# A minibinder against the helicase C-terminal domain of DDX41

The binder covers a patch on the helicase C-terminal domain of human DDX41, centred on one helix and bordered by a strand, loops and the end of another helix. The patch mixes nonpolar side chains with charged and polar ones. All structures and binding effects here are computed rather than measured, so they may be mistaken.

Target sequence: DVIQEVEYVKEEAKMVYLLECLQKTPPPVLIFAEKKADVDAIHEYLLLKGVEAVAIHGGKDQEERTKAIEAFREGKKDVLVATDVASKGLDFPAIQHVINYDMPEEIENYVHRIGRTGRSGNTGIATTFINKACDESVLMDLKALLLEAKQKVPPVLQVLH

Starting binder, 90 residues: EEFDEALEELLEEIEAEREEKRKRGWMSRRTFRKLWRHQKKDVRALFREMRRAGFSREEALAIIKEFSKSDRFMVDVFLLRQELKAARAQ

Predicted complex (target, then binder):
């Protein structure tokens, strides 16, 4: 079961809000970003702020990837930052919170991302950042999905037609 | 660099409230102190920037206190600082 939170966040404020989100739930936390550069920027930012984080994306060599995955699986690192592609085929224990740093371009990717939490009768939280840069089509799909799942629809989505 | 006694008293109140929330979550006291130290600097900067922009001391404190009541505290601090910066550049 997944509690789906959607927050309007201006692009320049996303990193600040990410830190506030990380204070809400216990680890392990999985953060998705679409671009490799964003994954690296988020990772560096979190380390500067004292958050135990690792990152994976296609630009990292296999040894770095394996070490990051194992550290996260073993609970030695609280947060994993990943692209969708880099996370494929990986199974992580008991994710408490999925954070979508950006809204995926397609609703199917959103469903796949949030499915990483809320497993085996446990409740998880998914938090997704949206703003004016998001494609209106996928935002309409998100609104419909939230309504069907009886989730809270934020005001910015309520006014979409 | 201007010290304001009322601002520091407000920051202590906010810290106490945030520490109580920390105790109910996963964040260690060490991590909380490190993060809050950074966040206090940003709040102090906002206060000074508001004062330079013509807000009275009382207005600035009231706005900061109102921001502190929500999960978006530091976002609101960030965004107002950006607005004040943009206004000064004009």
């Amino acid at each position: 079961d997944v509690i789906q939170e959607v927050e309007y966040v201006k692009e320049e404020a996303k990193m600040v809000y990410l830190l506030e989100c990380l204070q809400k739930t216990p680890p392990p936390v999985l953060i998705f970003a679409e671009k490799k550069a964003d994954v690296d920027a988020i990772h560096e930012y979190l380390l500067l702020k004292g958050v135990e984080a690792v990152a994976i994306h296609g630009g990292k060599d296999q040894e770095e990837r394996t070490k990051a995955i194992e550290a996260f699986r073993e609970g030695k690192k609280d947060v994993l930052v990943a692209t969708d592609v880099a996370s494929k085929g990986l199974d992580f224990p008991a994710i408490q919170h999925v954070i979508n740093y950006d809204m995926p371009e397609e609703i199917e990717n959103y469903v796949h991302r949030i499915g990483r939490t809320g497993r085996s009768g446990n409740t998880g939280i998914a938090t997704t950042f949206i703003n004016k840069a998001c494609d209106e089509s996928v935002l309409m799909d998100l609104k419909a999905l939230l309504l069907e799942a009886k989730q809270k629809v934020p005001p910015v989505l309520q006014v979409l037609h | 660099e201007e010290f304001d006694e009322a601002l520091e008293e407000l920051l202590e109140e906010i810290e106490a409230e945030r520490e109580e929330k920390r105790k109910r979550g996963w964040m260690s006291r060490r991590t909380f102190r490190k993060l809050w130290r950074h966040q206090k600097k940003d709040v102090r900067a906002l206060f000074r920037e508001m004062r330079r922009a013509g807000f009275s001391r009382e207005e600035a404190l009231a706005i900061i206190k109102e921001f502190s009541k929500s999960d978006r505290f530091m976002v609101d601090v960030f965004l107002l600082r950006q607005e004040l910066k943009a206004a000064r550049a004009q």

At the start, binder helix 4 lays Met74, Val75 and Phe78 along the target's central helix, between Glu12 and Glu20. Leu35, in binder helix 2, meets target Leu19 and Gln23, while the binder loop carrying Trp26 and Met27 covers the end of that helix. Binder Arg18 and Arg72 form salt bridges with target Glu20 and Glu7, respectively. Each variant makes one replacement in the incumbent, the best design so far, and is compared with it.

## Helix 2 and the target's central helix

With L46F, in binder helix 2, predicted affinity is about the same. Neither leucine nor phenylalanine makes a lasting contact with the target, so the larger ring probably has nothing to offer the interface. The starting design remains the incumbent.

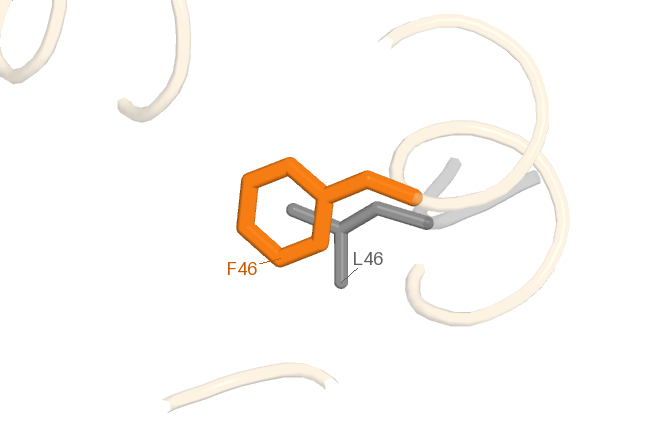
L46F is shown with the old side chain gray and the new one orange; target residues, blue in other close-ups, are too distant to be drawn. Throughout, dashed lines are the polar contacts of just the one model drawn; the description keeps to bonds found in a majority of the models.

L35I, in the same helix, increases predicted affinity. Isoleucine keeps leucine's contacts with target Leu19 and Gln23 and also reaches Val51, while binder Lys34 settles against target Gly50. The two side chains are isomers, so branching nearer the backbone seems to fit this largely nonpolar spot better. Ile35 is carried forward.

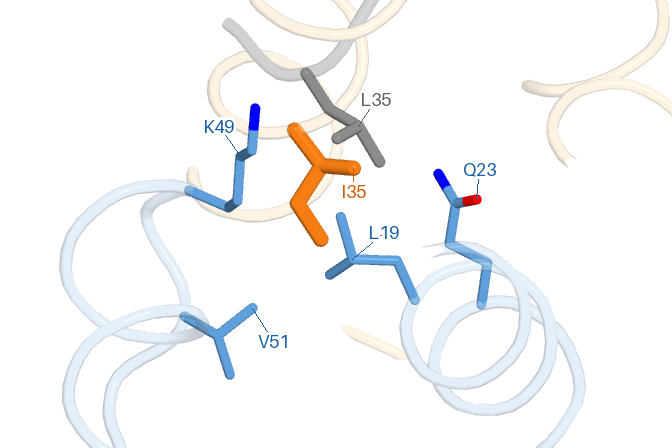
L35I is shown with target Leu19, Gln23, Lys49 and Val51.

## Helix 4 against the central helix

V75A leaves predicted affinity essentially unchanged. Alanine rests against target Tyr17 as valine does, and contacts elsewhere are both gained and lost. Valine's extra methyl groups appear to contribute little, but the incumbent keeps them.

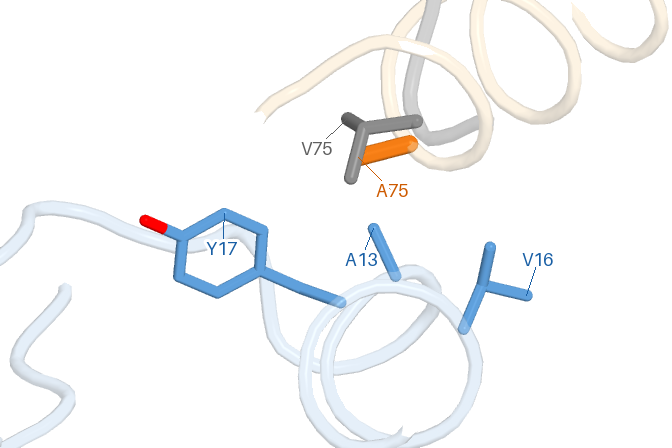
V75A appears beside target Ala13, Val16 and Tyr17.

For its neighbour, M74G, predicted affinity is far lower. Binder Met74 lies against target Glu20 and hydrogen-bonds to it through the backbone, whereas the glycine variant cannot be placed reliably on the target. Lost packing and a more flexible helix are both plausible causes. Met74 stays.

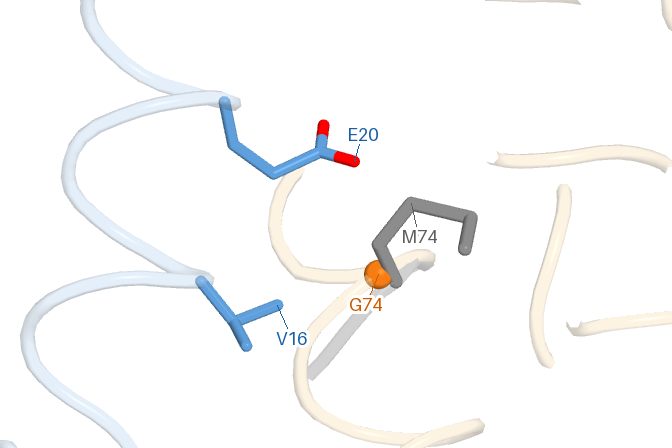
M74G is shown with target Val16 and Glu20.

## Helix 2 and the loop before it

Predicted affinity holds about level with H38N. In helix 2, binder His38 hydrogen-bonds to the backbone of target Leu48 and leans on Lys49; asparagine only grazes Lys49. Either those contacts matter little, or new hydrogen bonds from binder Trp26 to the target backbone make up for them. The replacement is not kept.

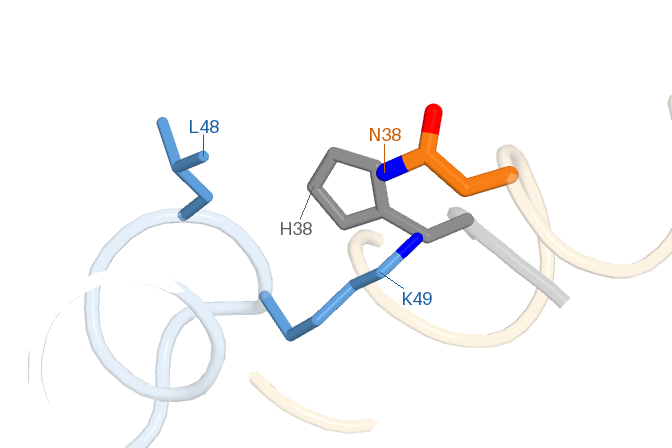
H38N appears with target Leu48 and Lys49.

W26G, in the binder loop, gives higher predicted affinity. Tryptophan lies against target Leu22, Thr25 and Pro26, while glycine merely brushes Pro26 and Pro27. The contacts do not explain the gain, though the loop may sit more comfortably without the bulky ring. Gly26 joins Ile35 in the incumbent.

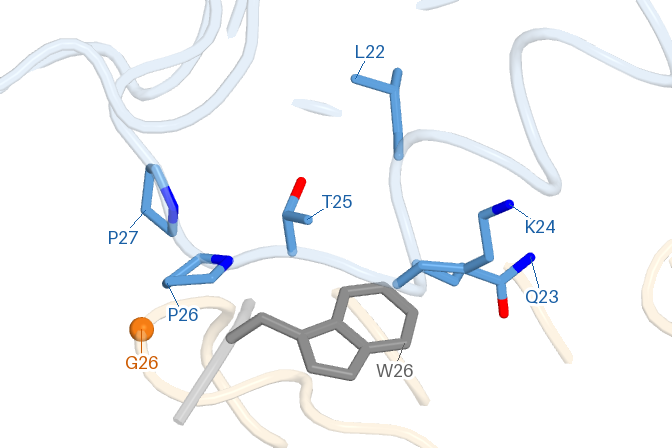
W26G is shown along the target stretch from Leu22 to Pro27.

Back in helix 2, I35F decreases predicted affinity sharply. Isoleucine fits among target Leu19, Gln23 and Val51, but with phenylalanine no dependable arrangement of the complex emerges. The ring is probably too large for the space, which suggests that nonpolar character alone is insufficient. Ile35 is retained.

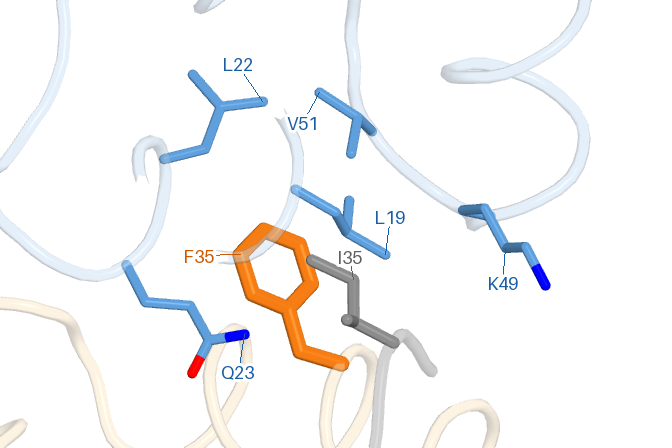
I35F appears among target Leu19, Leu22, Gln23, Lys49 and Val51.

The charge reversal K34D makes no appreciable difference to predicted affinity. Both residues sit against target Gly50, which has no side chain to favor either charge. Two salt bridges disappear, binder Arg30 to target Glu52 and binder Arg72 to target Glu7, suggesting that neither is essential. The incumbent is unchanged.

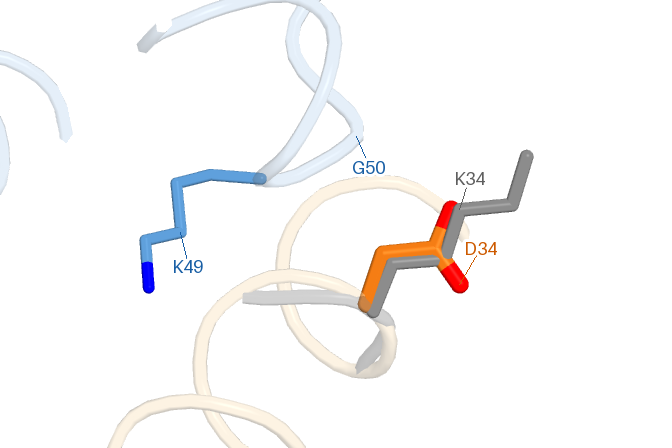
K34D is shown with target Lys49 and Gly50.

When I35L restores the original residue, predicted affinity decreases. Leucine still touches target Leu19 and Gln23 but gives up Val51, and binder Arg30 loses its salt bridge. Isoleucine is thus preferred with either tryptophan or glycine at binder position 26, and its reach to target Val51 is a likely reason. Ile35 stays.

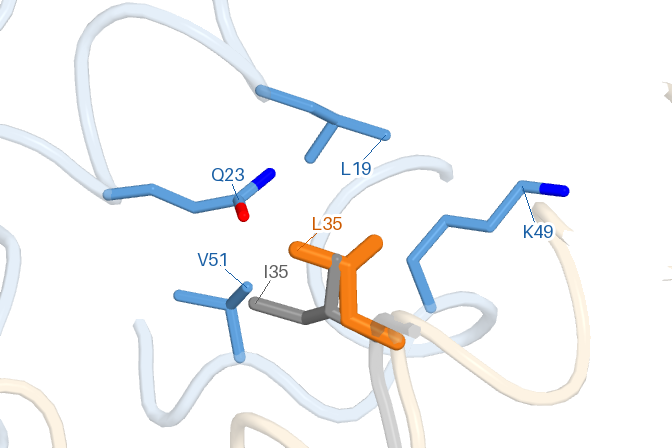
I35L appears with target Leu19, Gln23, Lys49 and Val51.

## The interface around helix 4, and helices 1 and 3

Predicted affinity is lower with F73K, in helix 4. Both side chains only skim target Glu20, and lysine forms no salt bridge with it. Binder Arg30 and Arg72 lose their salt bridges, but K34D tolerates that, so the contacts offer no clear explanation. Phe73 may instead support the binder's own fold, and it is retained.

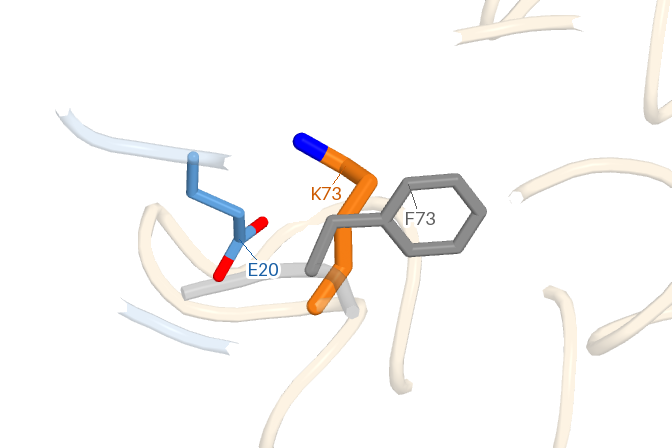
F73K is shown beside target Glu20.

R24L, in binder helix 1, leaves predicted affinity much as it is. Neither residue engages the target consistently. The salt bridge from binder Arg30 to target Glu52 again vanishes at no evident cost, and the incumbent keeps Arg24.

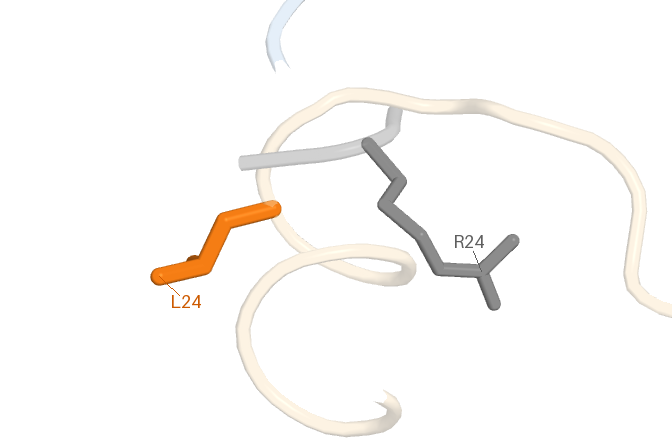
R24L is shown with the old binder laid onto the new pose and no target residue near enough to draw.

With K65R, in binder helix 3, predicted affinity is about the same. The replacement preserves the positive charge at a position with no persistent target contact. Binder Ile35 loses touch with target Gln23, apparently without penalty. Lys65 stays.

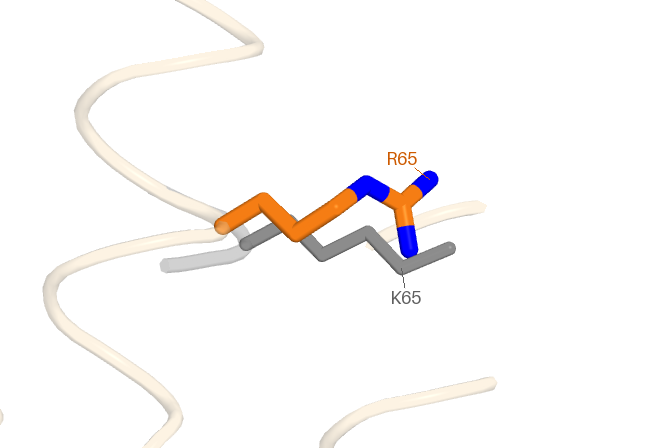
K65R is shown with no target residue close enough to appear.

F78I, in helix 4, brings a large decrease in predicted affinity. The phenylalanine ring spans target Glu12, Ala13 and Val16, whereas isoleucine reaches only Val16. New contacts from binder Val75 to target Ala13, and from binder Leu79 to target Lys10 and Glu12, do not compensate. A broad, flat ring probably covers the surface around the small alanine better than a branched chain can. Phe78 is retained.

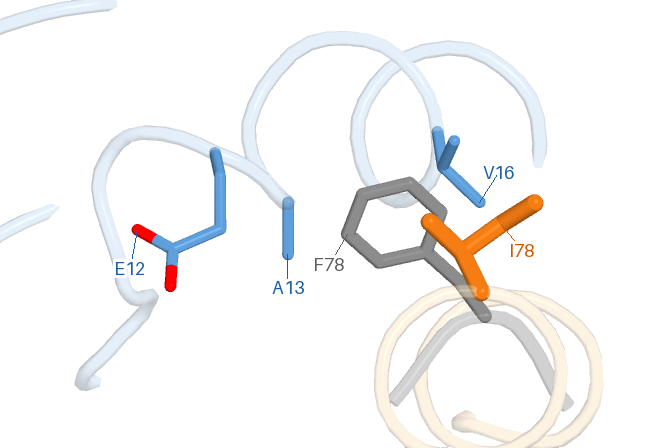
F78I appears against target Glu12, Ala13 and Val16.

## The target's proline loop and the helices nearby

Predicted affinity increases with S28P, in the loop before binder helix 2. Serine has no stable target contact, but proline rests against target Pro27; meanwhile, binder Ile35 parts from target Gln23. The new nonpolar contact may supply the gain, and proline's restricted backbone may also steady the loop. This variant becomes the incumbent.

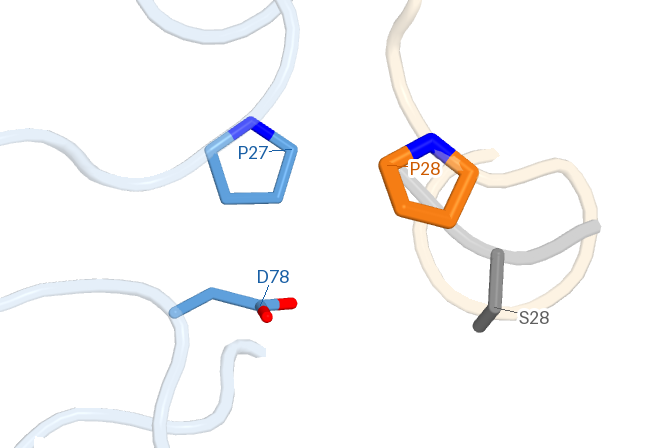
S28P is shown with target Pro27 and Asp78.

M74A, in helix 4, makes predicted affinity far lower. Alanine touches target Glu20 as methionine does, and even adds a backbone hydrogen bond to it that the incumbent now lacks. Other contacts rearrange, with several gained but binder Ile35 leaving target Leu19. Together with M74G, this suggests that methionine's long side chain helps seat the binder in a way a backbone bond cannot. Met74 stays.

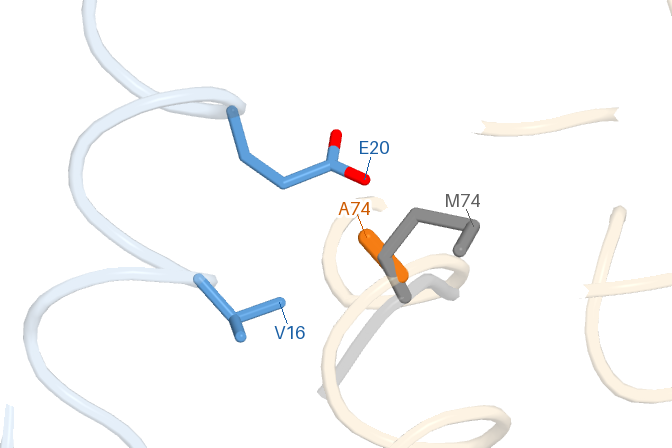
M74A appears with target Val16 and Glu20.

With H38E, in helix 2, predicted affinity decreases. Glutamate still lies against target Lys49, without forming a salt bridge, and loses histidine's hydrogen bond to the backbone of target Leu48. Asparagine loses that bond without penalty, so the cost may instead come from partly burying an unpaired negative charge. His38 is retained.

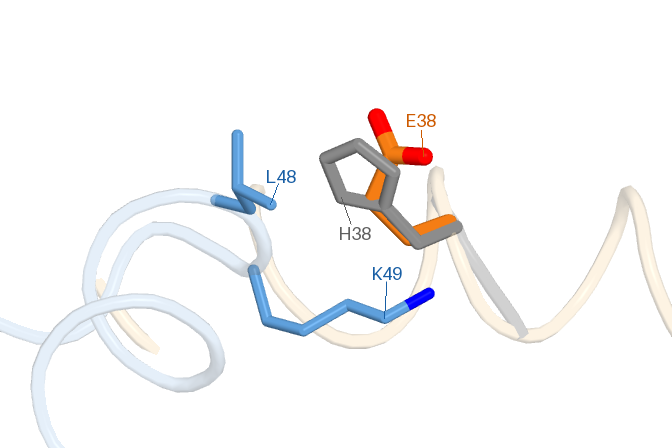
H38E is shown with target Leu48 and Lys49.

## What this surface wants from a binder

The best design carries L35I, W26G and S28P, and its predicted affinity is far higher than that of the starting design. Its interface is modelled with confidence.

Final binder: EEFDEALEELLEEIEAEREEKRKRGGMPRRTFRKIWRHQKKDVRALFREMRRAGFSREEALAIIKEFSKSDRFMVDVFLLRQELKAARAQ

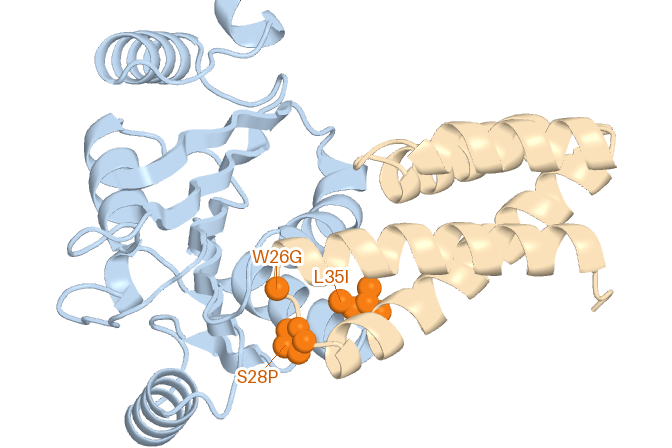
The whole final complex shows the target in pale blue, the binder in pale orange, and side chains that differ from the start as orange spheres.

The predictions favor three nonpolar binder residues, each with its own shape. Position 78 does best with an aromatic ring over target Glu12, Ala13 and Val16. Position 74 favors the long side chain of methionine against target Glu20. Position 35 favors isoleucine between target Leu19 and Val51, with leucine poorer and phenylalanine far poorer. In the binder loop, they favor glycine over tryptophan at position 26, and a proline at position 28 to meet target Pro27.

The predictions argue against shrinking binder Met74, exchanging the ring of Phe78 for isoleucine, or placing a bulky ring at position 35. They also disfavor lysine at binder position 73 and glutamate at 38, even though each lies near an opposite charge on the target. Binder positions 24, 34, 46, 65 and 75 tolerate the replacements tried, as position 38 tolerates asparagine. Across these variants, predicted affinity appears to depend more on well-fitted nonpolar side chains than on the salt bridges at the edge of the patch.